# Designing a minibinder against a mycobacterial monooxygenase

How can a small protein grip a surface made largely of prolines, alanines and exposed backbone, with charged residues around its rim? Such a site offers few large side chains to hold, and any polar group that is buried needs a partner. This was the problem posed to a 63-residue helical minibinder by an antibiotic biosynthesis monooxygenase from Mycobacterium.

Target sequence: MTVTVTLELRFKPEEVAAGRELMGRTLEVTRAFEGNVRTYTLVDADDEAHWLIYEIWESVEADDAYRAFRAGEGKVTQLPPLLAAPPVKTRYVDSDI

Starting binder: QKEFSYLSEDEVEYIVKIFKDYKKDNNASREELKEWLQEYANFFDVVLSDEDKEIILELVEEQ

Computed backbone of the complex, before any changes:
Amino acid sequence: MTVTVTLELRFKPEEVAAGRELMGRTLEVTRAFEGNVRTYTLVDADDEAHWLIYEIWESVEADDAYRAFRAGEGKVTQLPPLLAAPPVKTRYVDSDI
Amino acid sequence: QKEFSYLSEDEVEYIVKIFKDYKKDNNASREELKEWLQEYANFFDVVLSDEDKEIILELVEEQ
Repeated sequence: MTVTVTLELRFKPEEVAAGRELMGRTLEVTRAFEGNVRTYTLVDADDEAHWLIYEIWESVEADDAYRAFRAGEGKVTQLPPLLAAPPVKTRYVDSDI
Repeated sequence: QKEFSYLSEDEVEYIVKIFKDYKKDNNASREELKEWLQEYANFFDVVLSDEDKEIILELVEEQ
């Protein structure tokens, strides 16, 4: 069963360019990771510093494996310093409606 | 390659440095910073006990 993960990012205004560069490299790995169905990079139309990363994974197991990678070897320690606040990560499952 | 429940001293220093910026940038209350510590833990898949959070918050509020 697929799962959807959203990651809300609020960059410091002066760090948007650096954030774009970092996230480009980071999400290349995400999109290539086993079980990633699709990953969208969405930018708030009224605030270029406010982003939503929208990830679709084949299963909970695929997402768990990706999160384990990011908790260890793939940790993106360069990201928190570019943000005005911590990322907000939320996992969703499909509804029957 | 097992990790302990507690953070290393280096990890604590990193978190404190980052959260001092977050506090300043947002004029954040202690309650907001505590909530954000949980969001940070969720993002990095790190276990933070209530005691860990209080220690970190004390360090963030020093100066």

All structures and binding effects here are a model's estimates, and none was measured. Each variant was compared with the template, the best design up to that point. Mutations always refer to the binder.

## 1. I15T/Y22W/F44E

This variant was predicted to bind better and became the template. In helix 1, Y22 had hydrogen-bonded to the backbone of target P80 and rested on A84, A85 and P86. W22 kept that packing, extended it to P80 and L83, and hydrogen-bonded to the L83 backbone. A broad indole plausibly suits this shallow loop, although the gain cannot be assigned to it alone. F44E gave up packing on target K75, V76 and P80, while position 15 had no lasting contact.

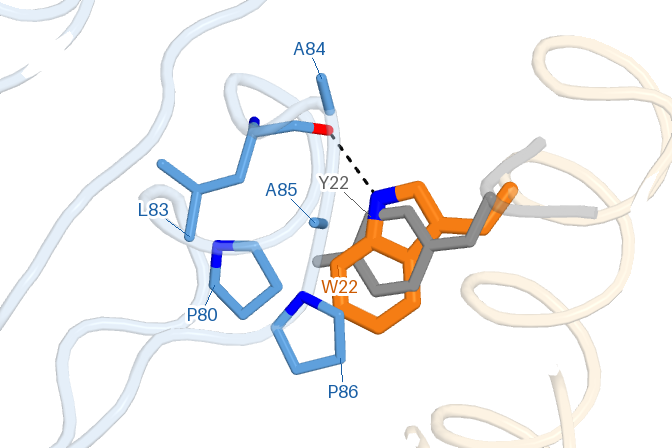
Y22W beside target P80 and L83 to P86, with the old side chain gray, the new one orange and target residues blue. Here and below, any dashes link polar atoms that lie close in one sampled model; the discussion ignores those that don't recur across predictions.

## 2. I18F/W22K/W36F/D45Q

Predicted binding was sharply reduced, and no reliable complex emerged. In the template, I18, W22 and W36 had covered the target loop at P80, P81 and L83 to P86, while D45 paired with target R67 and K89. Reshaping that nonpolar cover while removing a charge probably cost too much.

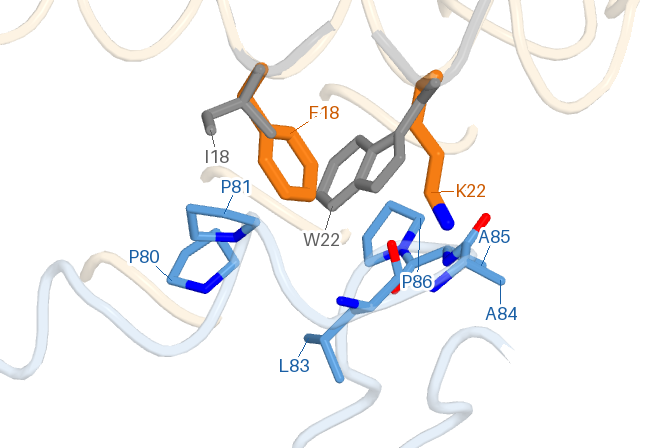
W22K/I18F, overlaid on the template pose, with target P80, P81 and L83 to P86.

## 3. E11K/D21E/N42R

These mutations were predicted to be severely damaging, leaving the binder's placement uncertain. E11 had formed a salt bridge with target K75, D21 had paired with K12, and N42 had hydrogen-bonded to the K89 backbone. New positive charges near target lysines may have been repelled.

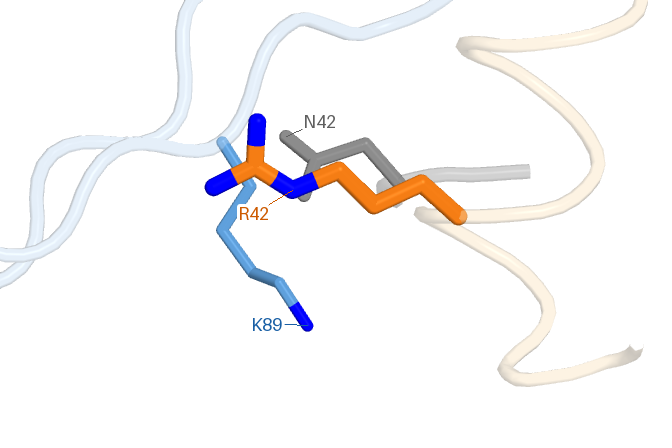
N42R with target K89.

## 4. E11D/W22Y/N42A/E44L

The variant was expected to reduce affinity greatly and had no dependable binding mode. Aspartate shortened the reach toward target K75, and alanine removed the amide beside K89. Tyrosine at binder position 22 had supported the starting complex, so that reversal alone seems an insufficient explanation.

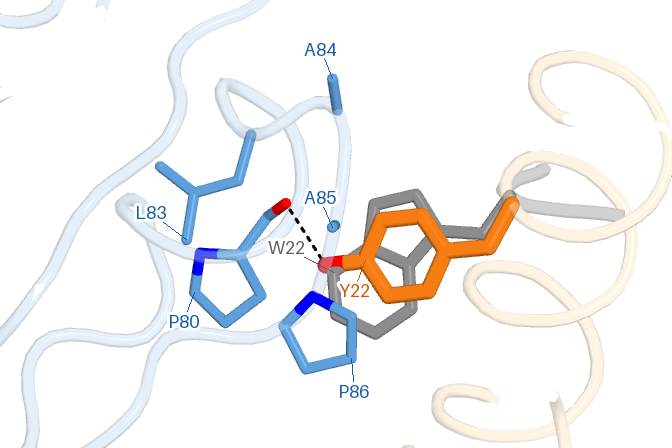
W22Y with target P80 and L83 to P86.

## 5. D21W/W36L/Y40I/D45W

Much worse binding was predicted, with no trustworthy pose. The helix 2 rings W36 and Y40 had lain against target A85, P86 and P80, which smaller aliphatic groups may cover poorly. The acids that paired with target K12, R67 and K89 were also removed.

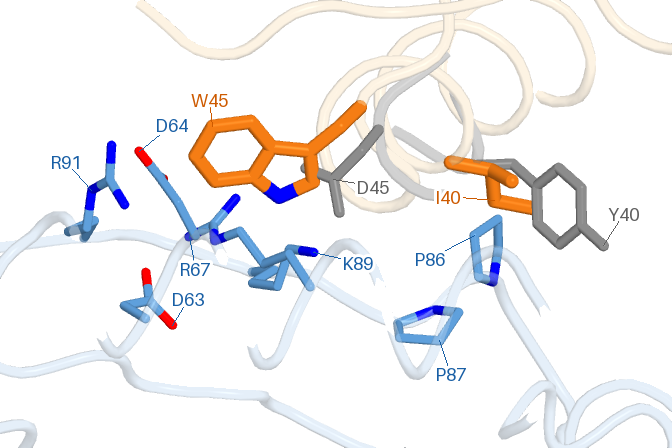
D45W/Y40I, overlaid on the template pose, with target residues including R67, P86 and K89.

## 6. D21G/N26A/E35I/W36R

Predicted binding fell steeply, and the complex could not be modelled with confidence. W36R put a charge where an indole had covered target A85 and P86, a likely mismatch. The side chains that bonded to target K12 and the A84 backbone went too.

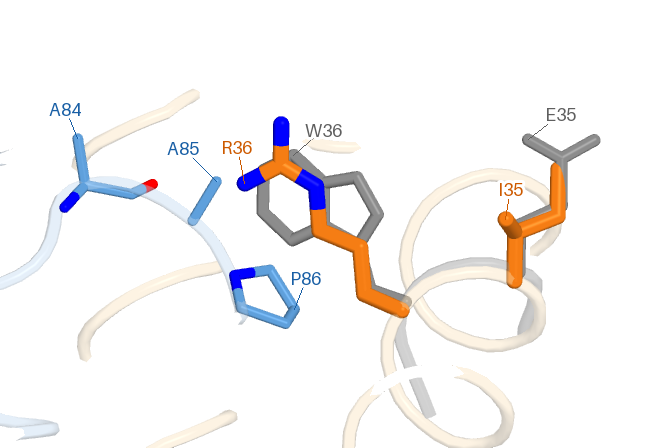
W36R/E35I, overlaid on the template pose, with target A84, A85 and P86.

## 7. S5K/D21G/E39N/Y40F

These mutations were predicted to be tolerated, with binding about unchanged, and were not kept. F40 retained tyrosine's contact with target P80 and added P86, while residue 39 shifted from V88 to P86. Both D21 and D25 of the binder lost their salt bridges to target K12, suggesting that these were dispensable.

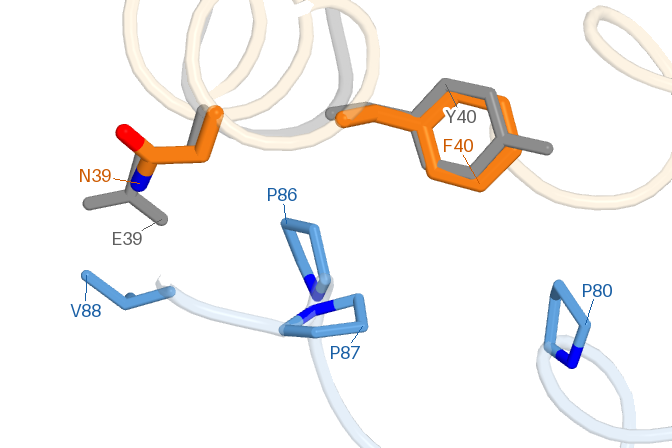
E39N/Y40F with target P80, P86, P87 and V88.

## 8. I18V/E39W/F43A/E44K

This combination was predicted to bind far worse, without a credible pose. F43 had packed against target L7 and P87, and alanine would leave that space largely empty. Trimming I18 beside target P80 and P81, or placing a lysine near K75, could have added to the loss.

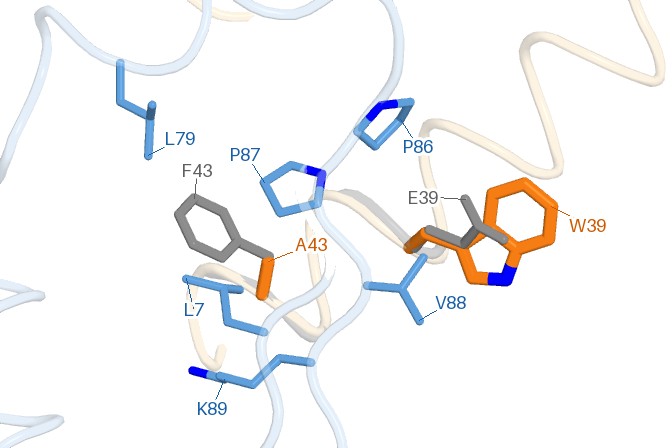
E39W/F43A, overlaid on the template pose, with target residues including L7, P87 and V88.

## 9. E11Q/Y14F/N42G

Predicted binding was strongly reduced. Q11 only grazed target K75, where E11 had formed a salt bridge, and G42 lost the hydrogen bond to the K89 backbone. F14 exchanged tyrosine's hydrogen bond to the T77 backbone for packing on T77 and P81, keeping P80. The binder's salt bridges to K12 and its W36 contact with A85 also disappeared.

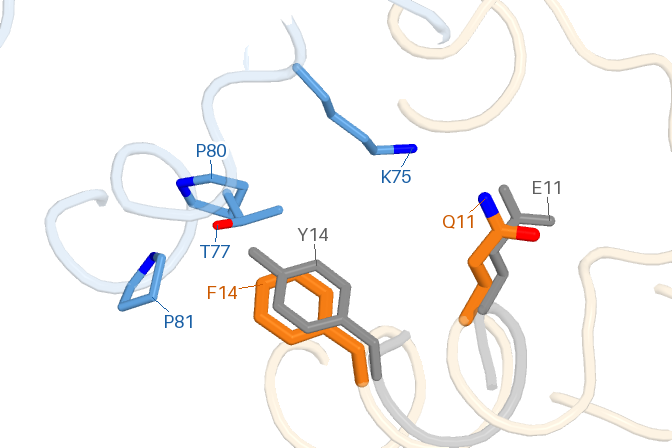
Y14F/E11Q with target K75, T77, P80 and P81.

## 10. S8T/Y14F/K24R/E39Q

The variant was expected to enhance affinity and became the template. F14 again gave up the T77 hydrogen bond and lay on target P80 and P81, a natural fit for a nonpolar ring. Q39 only brushed the target, and positions 8 and 24 had no persistent contacts. Since Y14F and the loss of the K12 salt bridges were shared with variant 9, that variant's decline more likely came from E11Q or N42G.

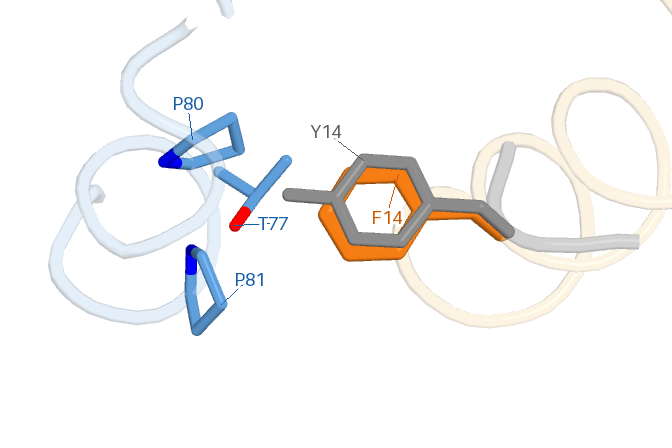
Y14F with target T77, P80 and P81.

## 11. K2G/D10E/F14Y/D45S

A large reduction in affinity was predicted. Y14 recovered its hydrogen bond to target T77 but lost the proline packing. In the loop after helix 2, S45 could not replace aspartate's salt bridges to target R67 and K89. Binder F43 also lost its backbone hydrogen bond to K89, and E44 its pairing with K75, so the damage was probably shared.

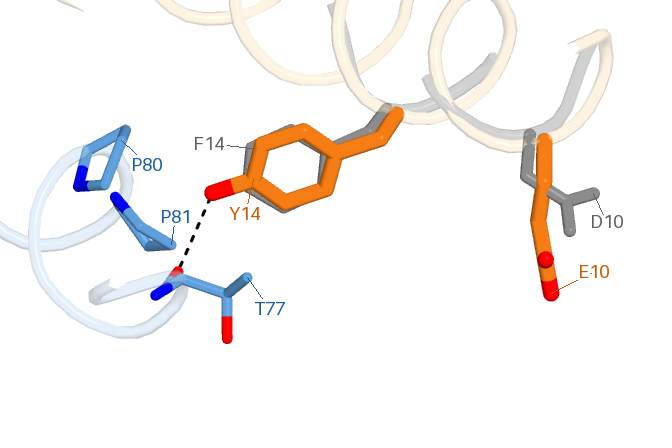
F14Y/D10E with target T77, P80 and P81.

## 12. Y40E/N42E/F43L/E44K

These helix 2 mutations were predicted to be highly damaging, and no convincing complex formed. Y40E put an acid where a ring had met target P80, F43L shrank the group against L7 and P87, and E44K reversed a charge paired with K75. Any of these, or losing the N42 amide, could have contributed.

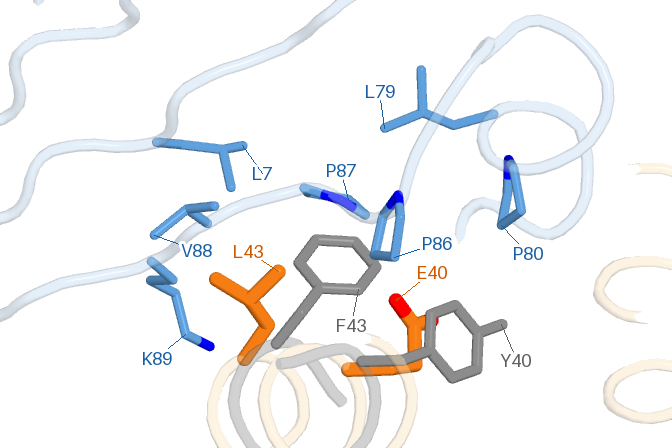
F43L/Y40E, overlaid on the template pose, with target residues including L7, P80 and P87.

## 13. E3F/A28L/E35I/I55R

Predicted binding was improved, and this variant became the template. E3, in the N-terminal loop, had no stable partner, whereas F3 packed on A68 in a target helix, plausibly extending the nonpolar interface. The other mutated residues made no lasting target contact, though indirect effects remain possible. Binder Q39 and Y40 gained packing on target P86, while N26 lost its hydrogen bond to A84.

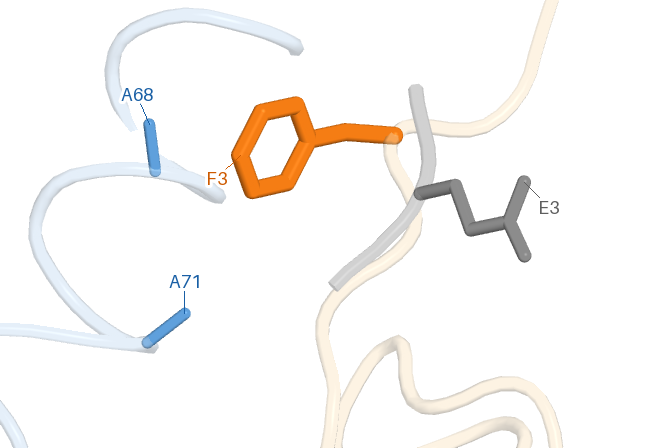
E3F with target A68 and A71, the previous binder overlaid on the new pose.

## 14. I18N/N26S/D45F

The variant was predicted to bind much worse. N18 scarcely reached target P80 and P81, which isoleucine had covered. F45 packed on target R67, A68 and A71 but lost the salt bridges to R67 and K89, and the extra packing apparently did not offset the losses. Position 26 remained marginal.

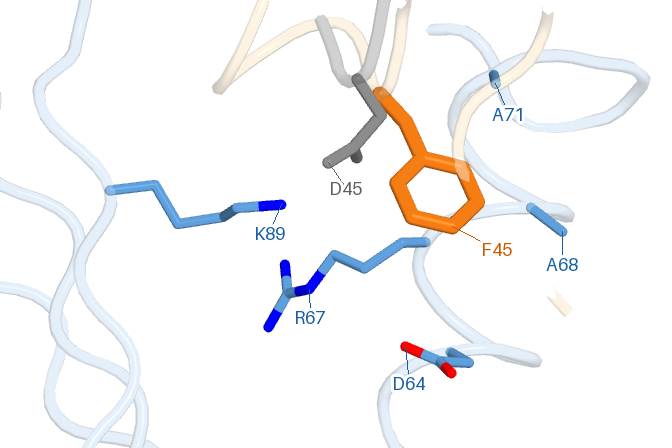
D45F with target D64, R67, A68, A71 and K89.

## 15. F3L/E11D/W22N

These mutations were expected to reduce affinity heavily, and the pose became unreliable. Each shrank a contacting side chain: F3 on target A68, E11 at K75 and W22 over L83 to P86. Asparagine can donate a hydrogen bond but presumably cannot replace the indole's surface.

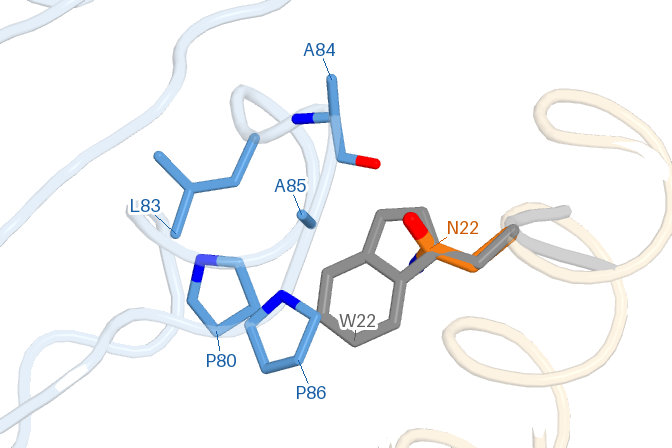
W22N, overlaid on the template pose, with target P80 and L83 to P86.

## 16. E11A/F14W/W22R

Predicted binding was drastically reduced, with no well-defined complex. Alanine removed the charge facing target K75, tryptophan may have crowded P80 and P81, and arginine brought a charge to the nonpolar stretch from L83 to P86.

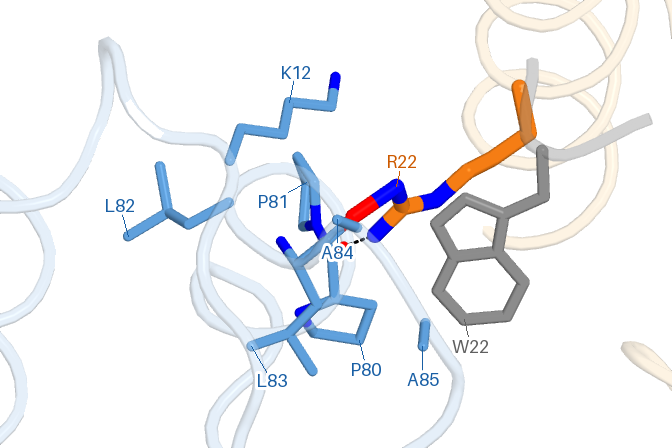
W22R with target K12 and P80 to A85.

## What the predictions favor

The best design was variant 13, which also carried the mutations of variants 1 and 10. It had a confidently modelled interface and was predicted to bind far better than the starting binder.

Final binder: QKFFSYLTEDEVEFTVKIFKDWKRDNNLSREELKIWLQQYANFEDVVLSDEDKERILELVEEQ

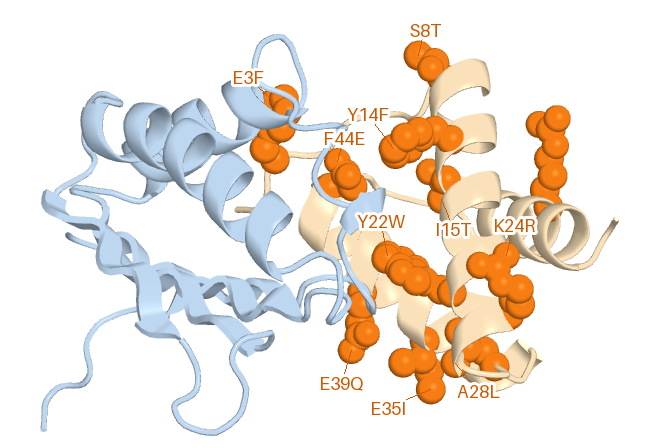
The final complex, with the target pale blue, the binder pale orange and side chains that differ from the start as orange spheres.

Because mutations came in groups, individual preferences remain inferences. The predictions favor a nonpolar, mostly aromatic cover for the target's proline-rich loop: binder F14 and I18 on P80 and P81, W22 over L83 to P86, W36 on A85 and P86, and tyrosine or phenylalanine at position 40. Binder F43 against target L7 and P87, and F3 on A68, extend that cover.

At the rim, they favor binder E11 facing target K75, D45 facing R67 and K89, and the N42 amide at the K89 backbone. Salt bridges to target K12 appeared optional. The changes to avoid are small or charged replacements in the nonpolar cover, removal of the acids at binder positions 11 and 45, and positive charges facing the target's lysines.